Sequential substitutions in a nanobody modelled against the catabolite repression HPr-like protein of Enterocloster

The target was the catabolite repression HPr-like protein from Enterocloster, and the binder was a nanobody of 126 residues. Residues are numbered sequentially along each chain as shown, so the antibody positions do not follow a conventional antibody scheme.

Target sequence: MVSKKFVVRHDGGMDANHAAQLVRLANQYDCNVHVEFGQKRADGKSIMNMLALGARTGDEIVIIANGPDEEYALNALEEYLDRQ

Starting design: QVQLVESGGGLVQAGGSLRLSCAVSGRGSSFYNMGWFRQAPGKEREFVAGINMKDGSTYVADSAKGRFTISRDNAKNSVYLQMDSLKPEDTALYYCAALHSPNEEEGKIPEAIFYWGQGTQVTVSS

Co-folded model of the target and the binder:
């Protein structure tokens, strides 16, 4: 299991397009992916779950990957988030 | 060609209720997720509520919890947003959205496509 903290940098926060891209990336990997925001947890492979988090620009989230390709998944998600 | 048509918007007093409807028409698509977004003037479009069309699971944004309820009618190919205890800050253009994500291989998601309606105005006066 690996995890990392990120700050939401996307101007729209966790909007429809941003959530869709994260979910699409997460679904390319076999591991479980979860995203935490405050006391809320979302399935990183569920777009409605991710949208319901309500994270806005500047908010801190934790991405957790657990499974056979967990490090590849986290690295891909980090690379995407760093380009925001 | 998929069309989403919202209805049920209008002017209502604070504390009042409205029921929004979204009817889906057009050929050949199964939507796995449908929902409602809203956009107030000068603000970004924000998620309000969503529903999984297969199992009926619902998701509601914190700003709407306890006040708004999303439901579906698969026979009419429609989703509804019941809005109770309305506040002036709920004033916005409300958009119905449908997410089609055709699944071609296990463990793989093709590009997700959002379909949007043109919106229905909700105005809540104090």
């Amino acid at each position: 299991m690996v995890s990392k903290k990120f700050v939401v940098r996307h101007d729209g926060g966790m909007d429809a397009n941003h959530a869709a891209q994260l979910v699409r990336l997460a679904n390319q990997y076999d591991c479980n992916v979860h995203v935490e925001f405050g006391q809320k947890r979302a399935d990183g492979k569920s777009i409605m779950n991710m949208l319901a988090l309500g994270a806005r620009t500047g908010d801190e989230i934790v991405i957790i990957a657990n499974g056979p390709d967990e490090e590849y998944a986290l690295n891909a998600l980090e690379e995407y988030l760093d380009r925001q | 060609q998929v069309q989403l048509v919202e209805s049920g918007g209008g002017l209502v007093q604070a504390g009042g209720s409205l029921r929004l409807s979204c009817a889906v028409s057009g050929r050949g698509s199964s939507f796995y997720n449908m929902g409602w977004f809203r956009q107030a003037p000068g603000k970004e479009r924000e998620f309000v509520a969503g529903i999984n069309m297969k199992d009926g699971s619902t998701y509601v944004a914190d700003s709407a919890k306890g006040r708004f309820t999303i439901s579906r009618d698969n026979a009419k190919n429609s989703v509804y947003l019941q809005m109770d205890s309305l506040k002036p800050e709920d004033t916005a253009l409300y958009y119905c959205a449908a997410l089609h994500s055709p699944n071609e291989e296990e463990g793989k998601i093709p590009e997700a496509i959002f379909y949007w309606g043109q919106g229905t105005q909700v105005t809540v006066s104090s």

Structures and outcomes alike were computed, not measured: the effects described are what a structure prediction model leads one to expect, and real binding may differ.

In the starting model, the nanobody sat across two helical stretches of the target, one containing Ala16, Asn17, Ala20, Arg24 and Asn27, the other Ile47, Met48, Asn49, Leu51 and Ala52. Much of the contact was nonpolar. From the binder's framework, Phe37 rested on target Ala16 and Leu51, Phe47 covered Met48, Leu51 and Ala52, and Trp116 lay against Ala16. From the loops, Asn33 in CDR1 met Met48, Tyr59 in CDR2 met Met48 and Asn49, Leu99 in CDR3 met Ile47, and Phe114 in CDR3 met Ala16 and Ile47. Two salt bridges framed this surface, binder Glu46 with target Arg56 and binder Asp62 with target Lys40. Each candidate below was built on the current lead, meaning the best design up to that point.

With Ile109Leu and Phe114Trp, both in CDR3, binding was predicted to improve, and the candidate became the current lead. Ile109 had only grazed target Arg24, and Leu109 made no lasting contact. At position 114, the phenyl ring had rested on Ala16 and Ile47; the tryptophan kept both, reached Leu51, and added a side-chain hydrogen bond to the backbone of Ala16. The larger aromatic surface probably suited this nonpolar patch, although the two substitutions arrived together and their shares cannot be separated.

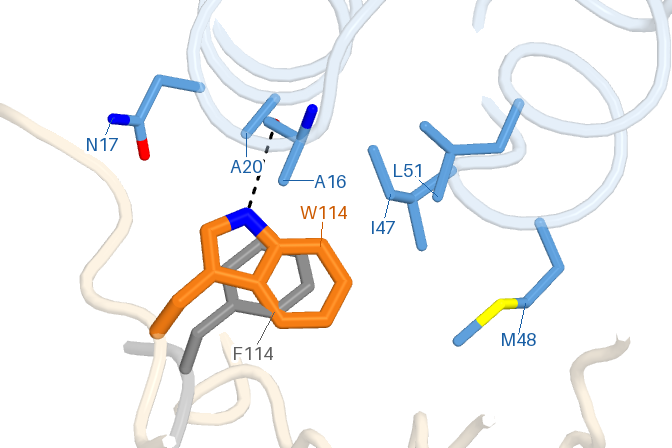
Close-up of Phe114Trp, with the old side chain in gray, the new one in orange and the target's residues, including Ala16, Ile47 and Leu51, in blue. The close-ups each come from a single predicted structure, whose polar contacts are dashed; the discussion ignores those that don't recur across predictions.

Gly50Leu, in CDR2, seemed to hurt binding badly in the prediction, and the current lead stayed in place. Gly50 had only skimmed target Met48, whereas Leu50 pressed on both Ile47 and Met48. In exchange, the neighbouring contacts of Phe47 with Met48 and of Tyr59 with Asn49 disappeared. The likely reason is size: a side chain at this close point appears to have displaced residues that were already well placed.

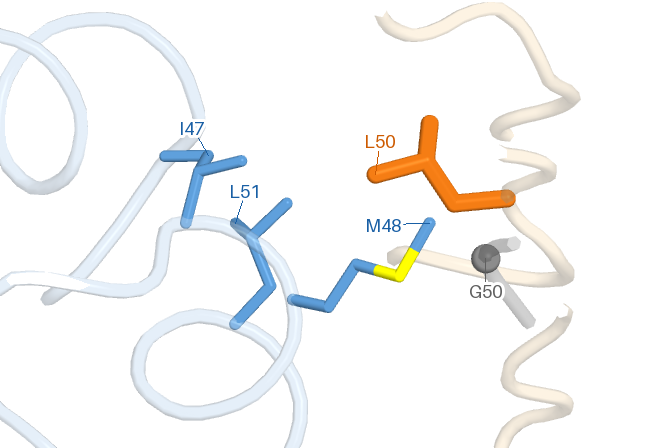
Close-up of Gly50Leu with target residues Ile47, Met48 and Leu51.

The bottom line on Leu99Ala with Trp114Asn, both in CDR3, was far poorer predicted binding, so the lead did not change. Ala99 merely brushed target Ile47, where Leu99 had sat firmly, and Asn114 held nothing steadily, where Trp114 had covered Ala16, Ile47 and Leu51 and hydrogen-bonded to the backbone of Ala16. The whole pose shifted. Ala112 and Ile113 of the binder moved onto Ile47, while Phe37 and Trp116 both left Ala16. Loss of nonpolar surface at two positions plausibly contributed, but this candidate alone could not say which mattered more.

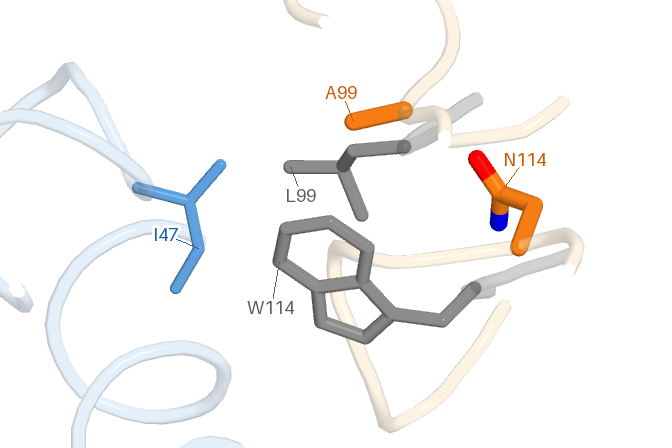
Close-up of Trp114Asn and Leu99Ala, the old binder laid onto the new pose, with target residue Ile47.

In silico, Trp114Asn on its own was expected to lower affinity for the target greatly, and it was not carried forward. Asn114 made only glancing contact with Ala16, Asn17 and Ala20, and the tryptophan's hydrogen bond and its cover over Ile47 and Leu51 were gone. Leu99 picked up Met48, while Tyr59 let go of Asn49. A small polar side chain probably cannot replace a broad aromatic one on this surface. The result also showed that the change at 114 was enough by itself for a large predicted loss, leaving the effect of Leu99Ala unresolved.

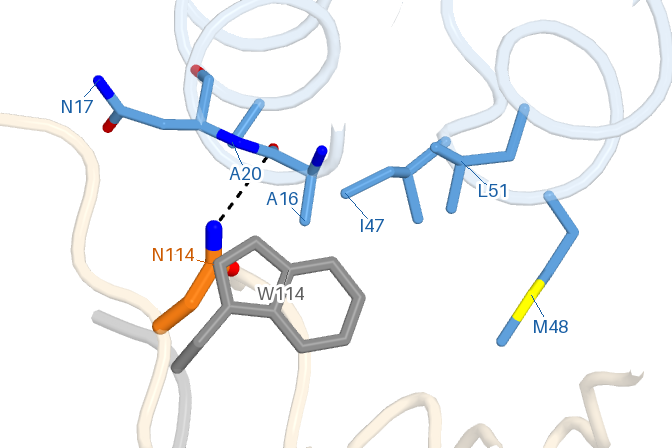
Close-up of Trp114Asn with target residues Ala16, Asn17, Ala20, Ile47, Met48 and Leu51.

Grafting Leu99Lys, in CDR3, onto the current lead was predicted to loosen its grip on the target severely, and the lead was retained. Leu99 had rested on Ile47, one nonpolar side chain against another. The model could not place Lys99 reliably, so its new contacts cannot be read. A positive charge facing Ile47 is a poor chemical match, which may account for the outcome.

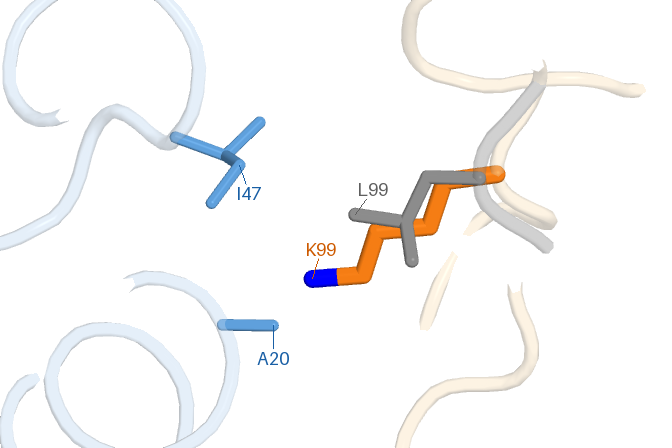
Close-up of Leu99Lys, the variant laid onto the earlier design's pose, with target residues Ala20 and Ile47.

With Asn33Arg, in CDR1, binding was predicted to weaken greatly, and the lead again stood. Asn33 is a compact, uncharged residue that had lain against target Ile47. The position of Arg33 was too uncertain to interpret. Arginine is both longer and charged, and either property could plausibly have been unwelcome beside a nonpolar side chain.

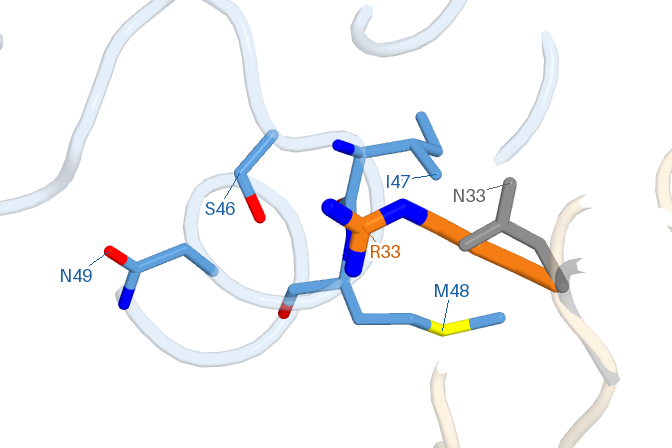
Close-up of Asn33Arg, the variant laid onto the earlier design's pose, with target residues Ser46, Ile47, Met48 and Asn49.

Gly50Met, in CDR2, seemed in the prediction to hurt binding by a wide margin, and it was set aside. Met50 gained contact with Met48 and Leu51, where Gly50 had only skimmed Met48, yet Phe47 lost its own hold on Met48. As with leucine at this position, the added side chain made new nonpolar contacts without a predicted benefit. Its bulk probably crowded a place already served by Phe47.

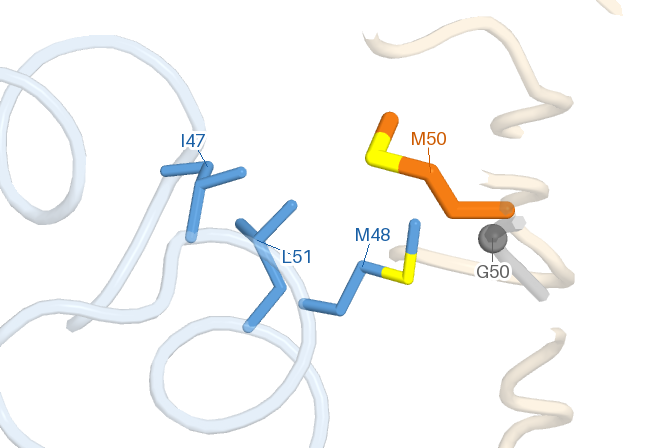
Close-up of Gly50Met with target residues Ile47, Met48 and Leu51.

The bottom line on Tyr59Gly, in CDR2, was improved predicted binding, and this candidate became the current lead. Tyr59 had rested on Met48 and Asn49; Gly59, with no side chain, only grazed Met48 and Ala52. Elsewhere, Leu99 in CDR3 gained contact with target Ala20. That one gain does not clearly outweigh the contacts given up, so the contacts do not fully explain the improvement.

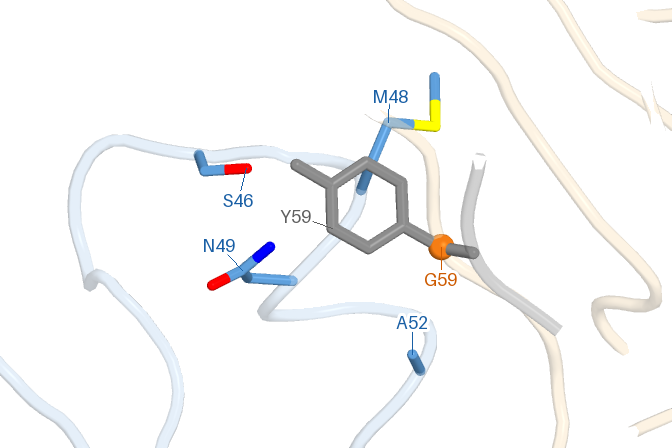
Close-up of Tyr59Gly with target residues Ser46, Met48, Asn49 and Ala52.

In silico, Glu105Leu, in CDR3, was not expected to alter affinity for the target appreciably, and the lead was kept. Neither the glutamate nor the leucine made any lasting contact with the target. Exchanging a charged side chain for a nonpolar one probably mattered little because the position lay outside the working interface.

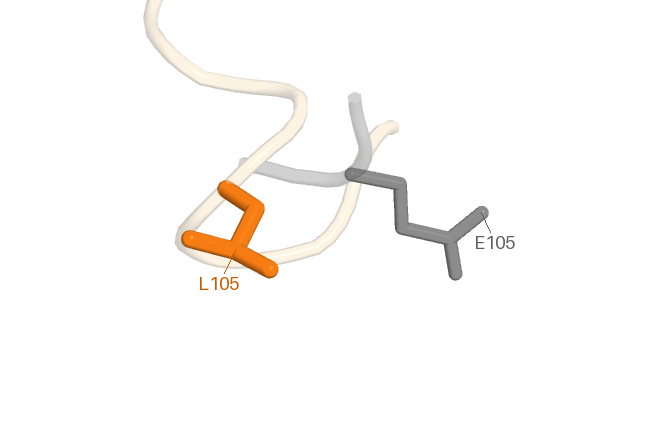
Close-up of Glu105Leu, with no target residue close enough to be drawn.

Grafting Asn33Lys, in CDR1, and Ser57Thr, in CDR2, onto the current lead was predicted to loosen its grip on the target drastically, and the pair was not kept. Asn33 had by then covered both Ile47 and Met48, while Ser57 had only touched the edge of Met48. Neither new side chain could be placed with confidence. Lysine, like arginine, brings length and positive charge to a nonpolar spot, which may have been the larger problem, but the pairing leaves that unproven.

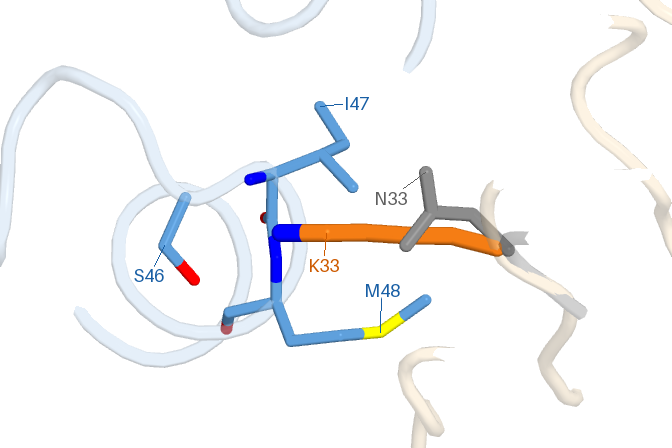
Close-up of Asn33Lys, the variant laid onto the earlier design's pose, with target residues Ser46, Ile47 and Met48.

With Gly50Gln, in CDR2, and Leu99Met, in CDR3, binding was predicted to weaken greatly, so the lead remained. Gly50 had skimmed Met48, and Leu99 had rested on Ala20 and Ile47. Both replacements were modelled too uncertainly for their contacts to be described. Added bulk at position 50 is a plausible cause, given the leucine and methionine results there, but the part played by Leu99Met cannot be isolated.

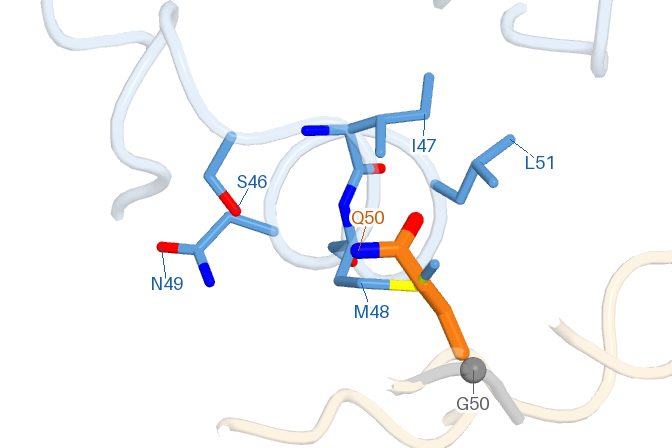
Close-up of Gly50Gln, the variant laid onto the earlier design's pose, with target residues Ser46, Ile47, Met48, Asn49 and Leu51.

Ile51Val, in CDR2, seemed not to matter for binding in the prediction, and the lead was unchanged. Isoleucine and valine alike made only light contact with target Met48. The two side chains are both nonpolar and branched and differ little in size, which fits the similar outcome.

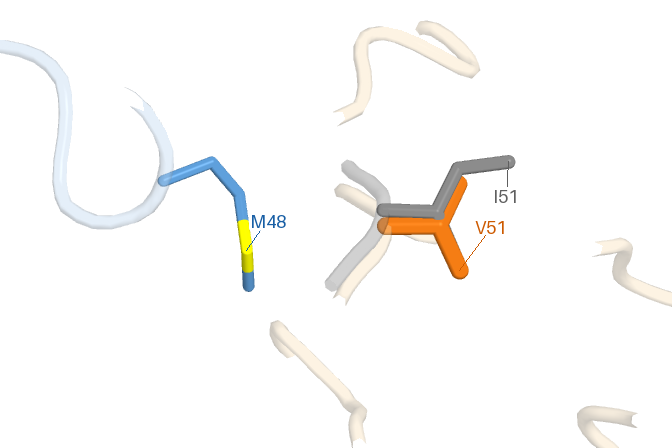
Close-up of Ile51Val with target residue Met48.

The bottom line on Gly50Arg, in CDR2, with Pro110Ile, in CDR3, was far poorer predicted binding, and neither was carried forward. Gly50 had skimmed Met48, while Pro110 had made a hydrogen bond to target Arg24 through its own backbone. Neither replacement was placed reliably, so the fate of that bond is unknown. A large, charged side chain at position 50 probably fitted poorly, though Pro110Ile may also have contributed.

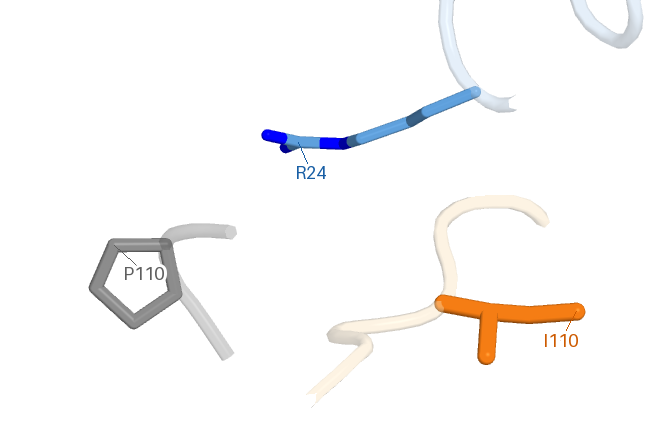
Close-up of Pro110Ile, the variant laid onto the earlier design's pose, with target residue Arg24.

In silico, Leu99Ile, in CDR3, was expected to raise affinity for the target, and the candidate became the current lead. Contact at the position itself grew lighter: Leu99 had rested firmly on Ala20 and Ile47, and Ile99 only grazed them. Nearby in the same loop, Pro102 came to lie against target Asn27. The substitution preserved nonpolar character, but the contacts alone do not settle why it was favored over leucine.

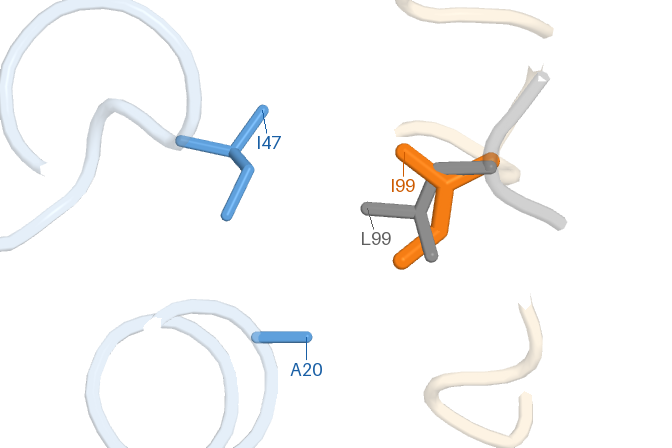
Close-up of Leu99Ile with target residues Ala20 and Ile47.

Grafting Gly50Pro and Ile51Leu, both in CDR2, onto the current lead was predicted to loosen its grip on the target very markedly, and the lead held. Gly50 and Ile51 had each made only light contact with Met48, and neither replacement had a dependable position in the model. Proline adds bulk and is more rigid than glycine, so it may have disturbed the loop, but Ile51Leu was never examined separately.

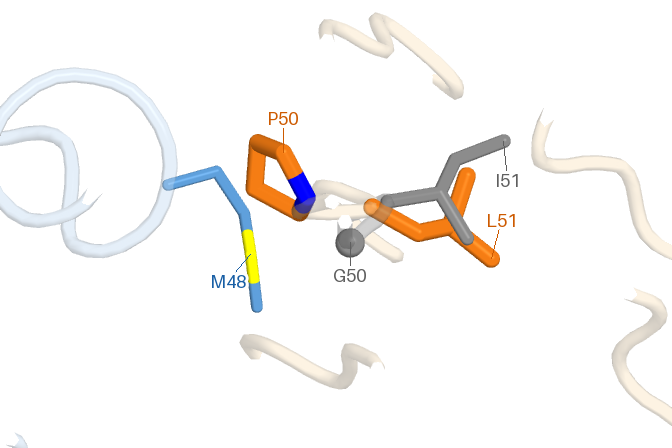
Close-up of Gly50Pro and Ile51Leu, the variant laid onto the earlier design's pose, with target residue Met48.

With Asn33Arg, in CDR1, now placed in the newer lead, binding was predicted to weaken greatly, and the lead was retained. Asn33 had covered Ile47 and Met48, and Arg33 again had no trustworthy placement. The same substitution had fared equally badly in an earlier background, so the intervening changes had not made the site receptive to it. Its length and charge remain the likeliest objections.

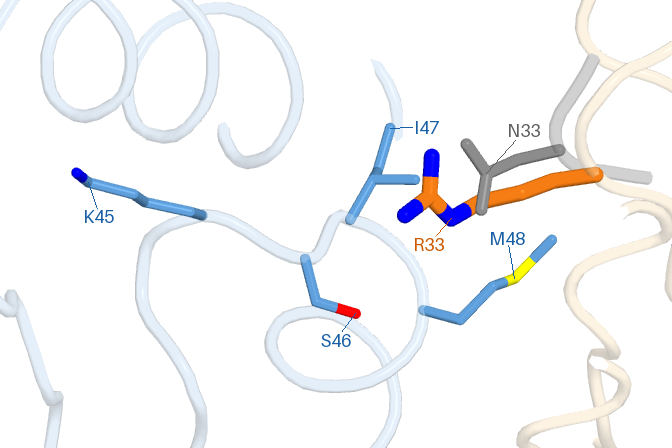
Close-up of Asn33Arg with target residues Lys45, Ser46, Ile47 and Met48.

Glu106Ile, in CDR3, seemed to hurt binding in the prediction, though less severely than many of the other losses, and it was not adopted. Glu106 had made no lasting contact. Ile106 touched target Asn27 lightly, while Pro102 lost its place against that same residue. The poor match between a nonpolar side chain and polar Asn27, together with the lost proline contact, may explain the decline.

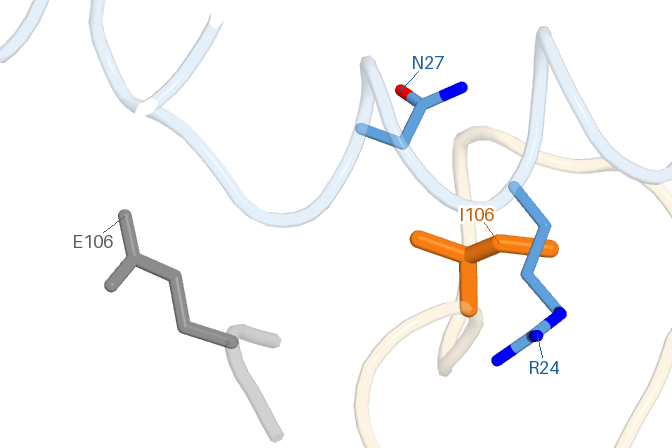
Close-up of Glu106Ile, the old binder laid onto the new pose, with target residues Arg24 and Asn27.

The overall best was therefore the candidate completed by Leu99Ile, which differed from the starting design by Tyr59Gly, Leu99Ile, Ile109Leu and Phe114Trp. It was predicted to bind far better than the start, with a confidently modelled interface.

Final design: QVQLVESGGGLVQAGGSLRLSCAVSGRGSSFYNMGWFRQAPGKEREFVAGINMKDGSTGVADSAKGRFTISRDNAKNSVYLQMDSLKPEDTALYYCAAIHSPNEEEGKLPEAIWYWGQGTQVTVSS

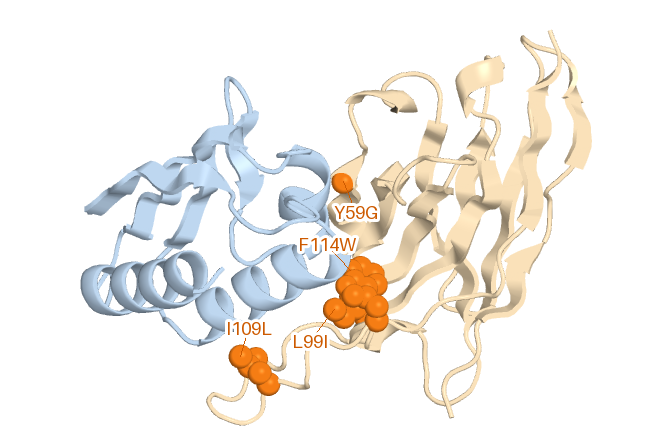
The whole final complex, with the target in pale blue, the binder in pale orange and the side chains that differ from the start as orange spheres.

Taken together, the predictions favored a binder that laid nonpolar, largely aromatic surface over target Ala16, Ile47, Met48, Leu51 and Ala52. Position 114 carried much of this: tryptophan covered three of those residues and bonded to the backbone of Ala16, and asparagine there was heavily penalized. Tryptophan's advantage over phenylalanine is less certain, because it arrived with Ile109Leu. Framework residues Phe37, Phe47 and Trp116 supplied further aromatic cover, and Asp62 paired its negative charge with target Lys40. These four were never varied, so keeping them is a reasonable default, not a tested rule.

Position 50 favored glycine. Leucine and methionine each failed alone in the predictions, and glutamine, arginine and proline failed in combinations, so any side chain there is best avoided. Position 33 favored compact, uncharged asparagine beside Ile47 and Met48; arginine was strongly disfavored twice, and lysine once alongside another change. Position 99 favored isoleucine, then leucine, over charged lysine, while alanine and methionine were seen only in combinations. Glycine was favored over tyrosine at position 59, for reasons the contacts leave open. Near target Asn27, the predictions favored keeping Glu106 over isoleucine and leaving room for Pro102. The backbone bond from Pro110 to Arg24 also seems worth preserving, although its value was not isolated. Positions 51 and 105 tolerated the single changes tried, valine and leucine respectively, and offered no predicted gain. The broader lesson is that a new contact helped little, in these predictions, when it displaced a neighbour that was already well placed.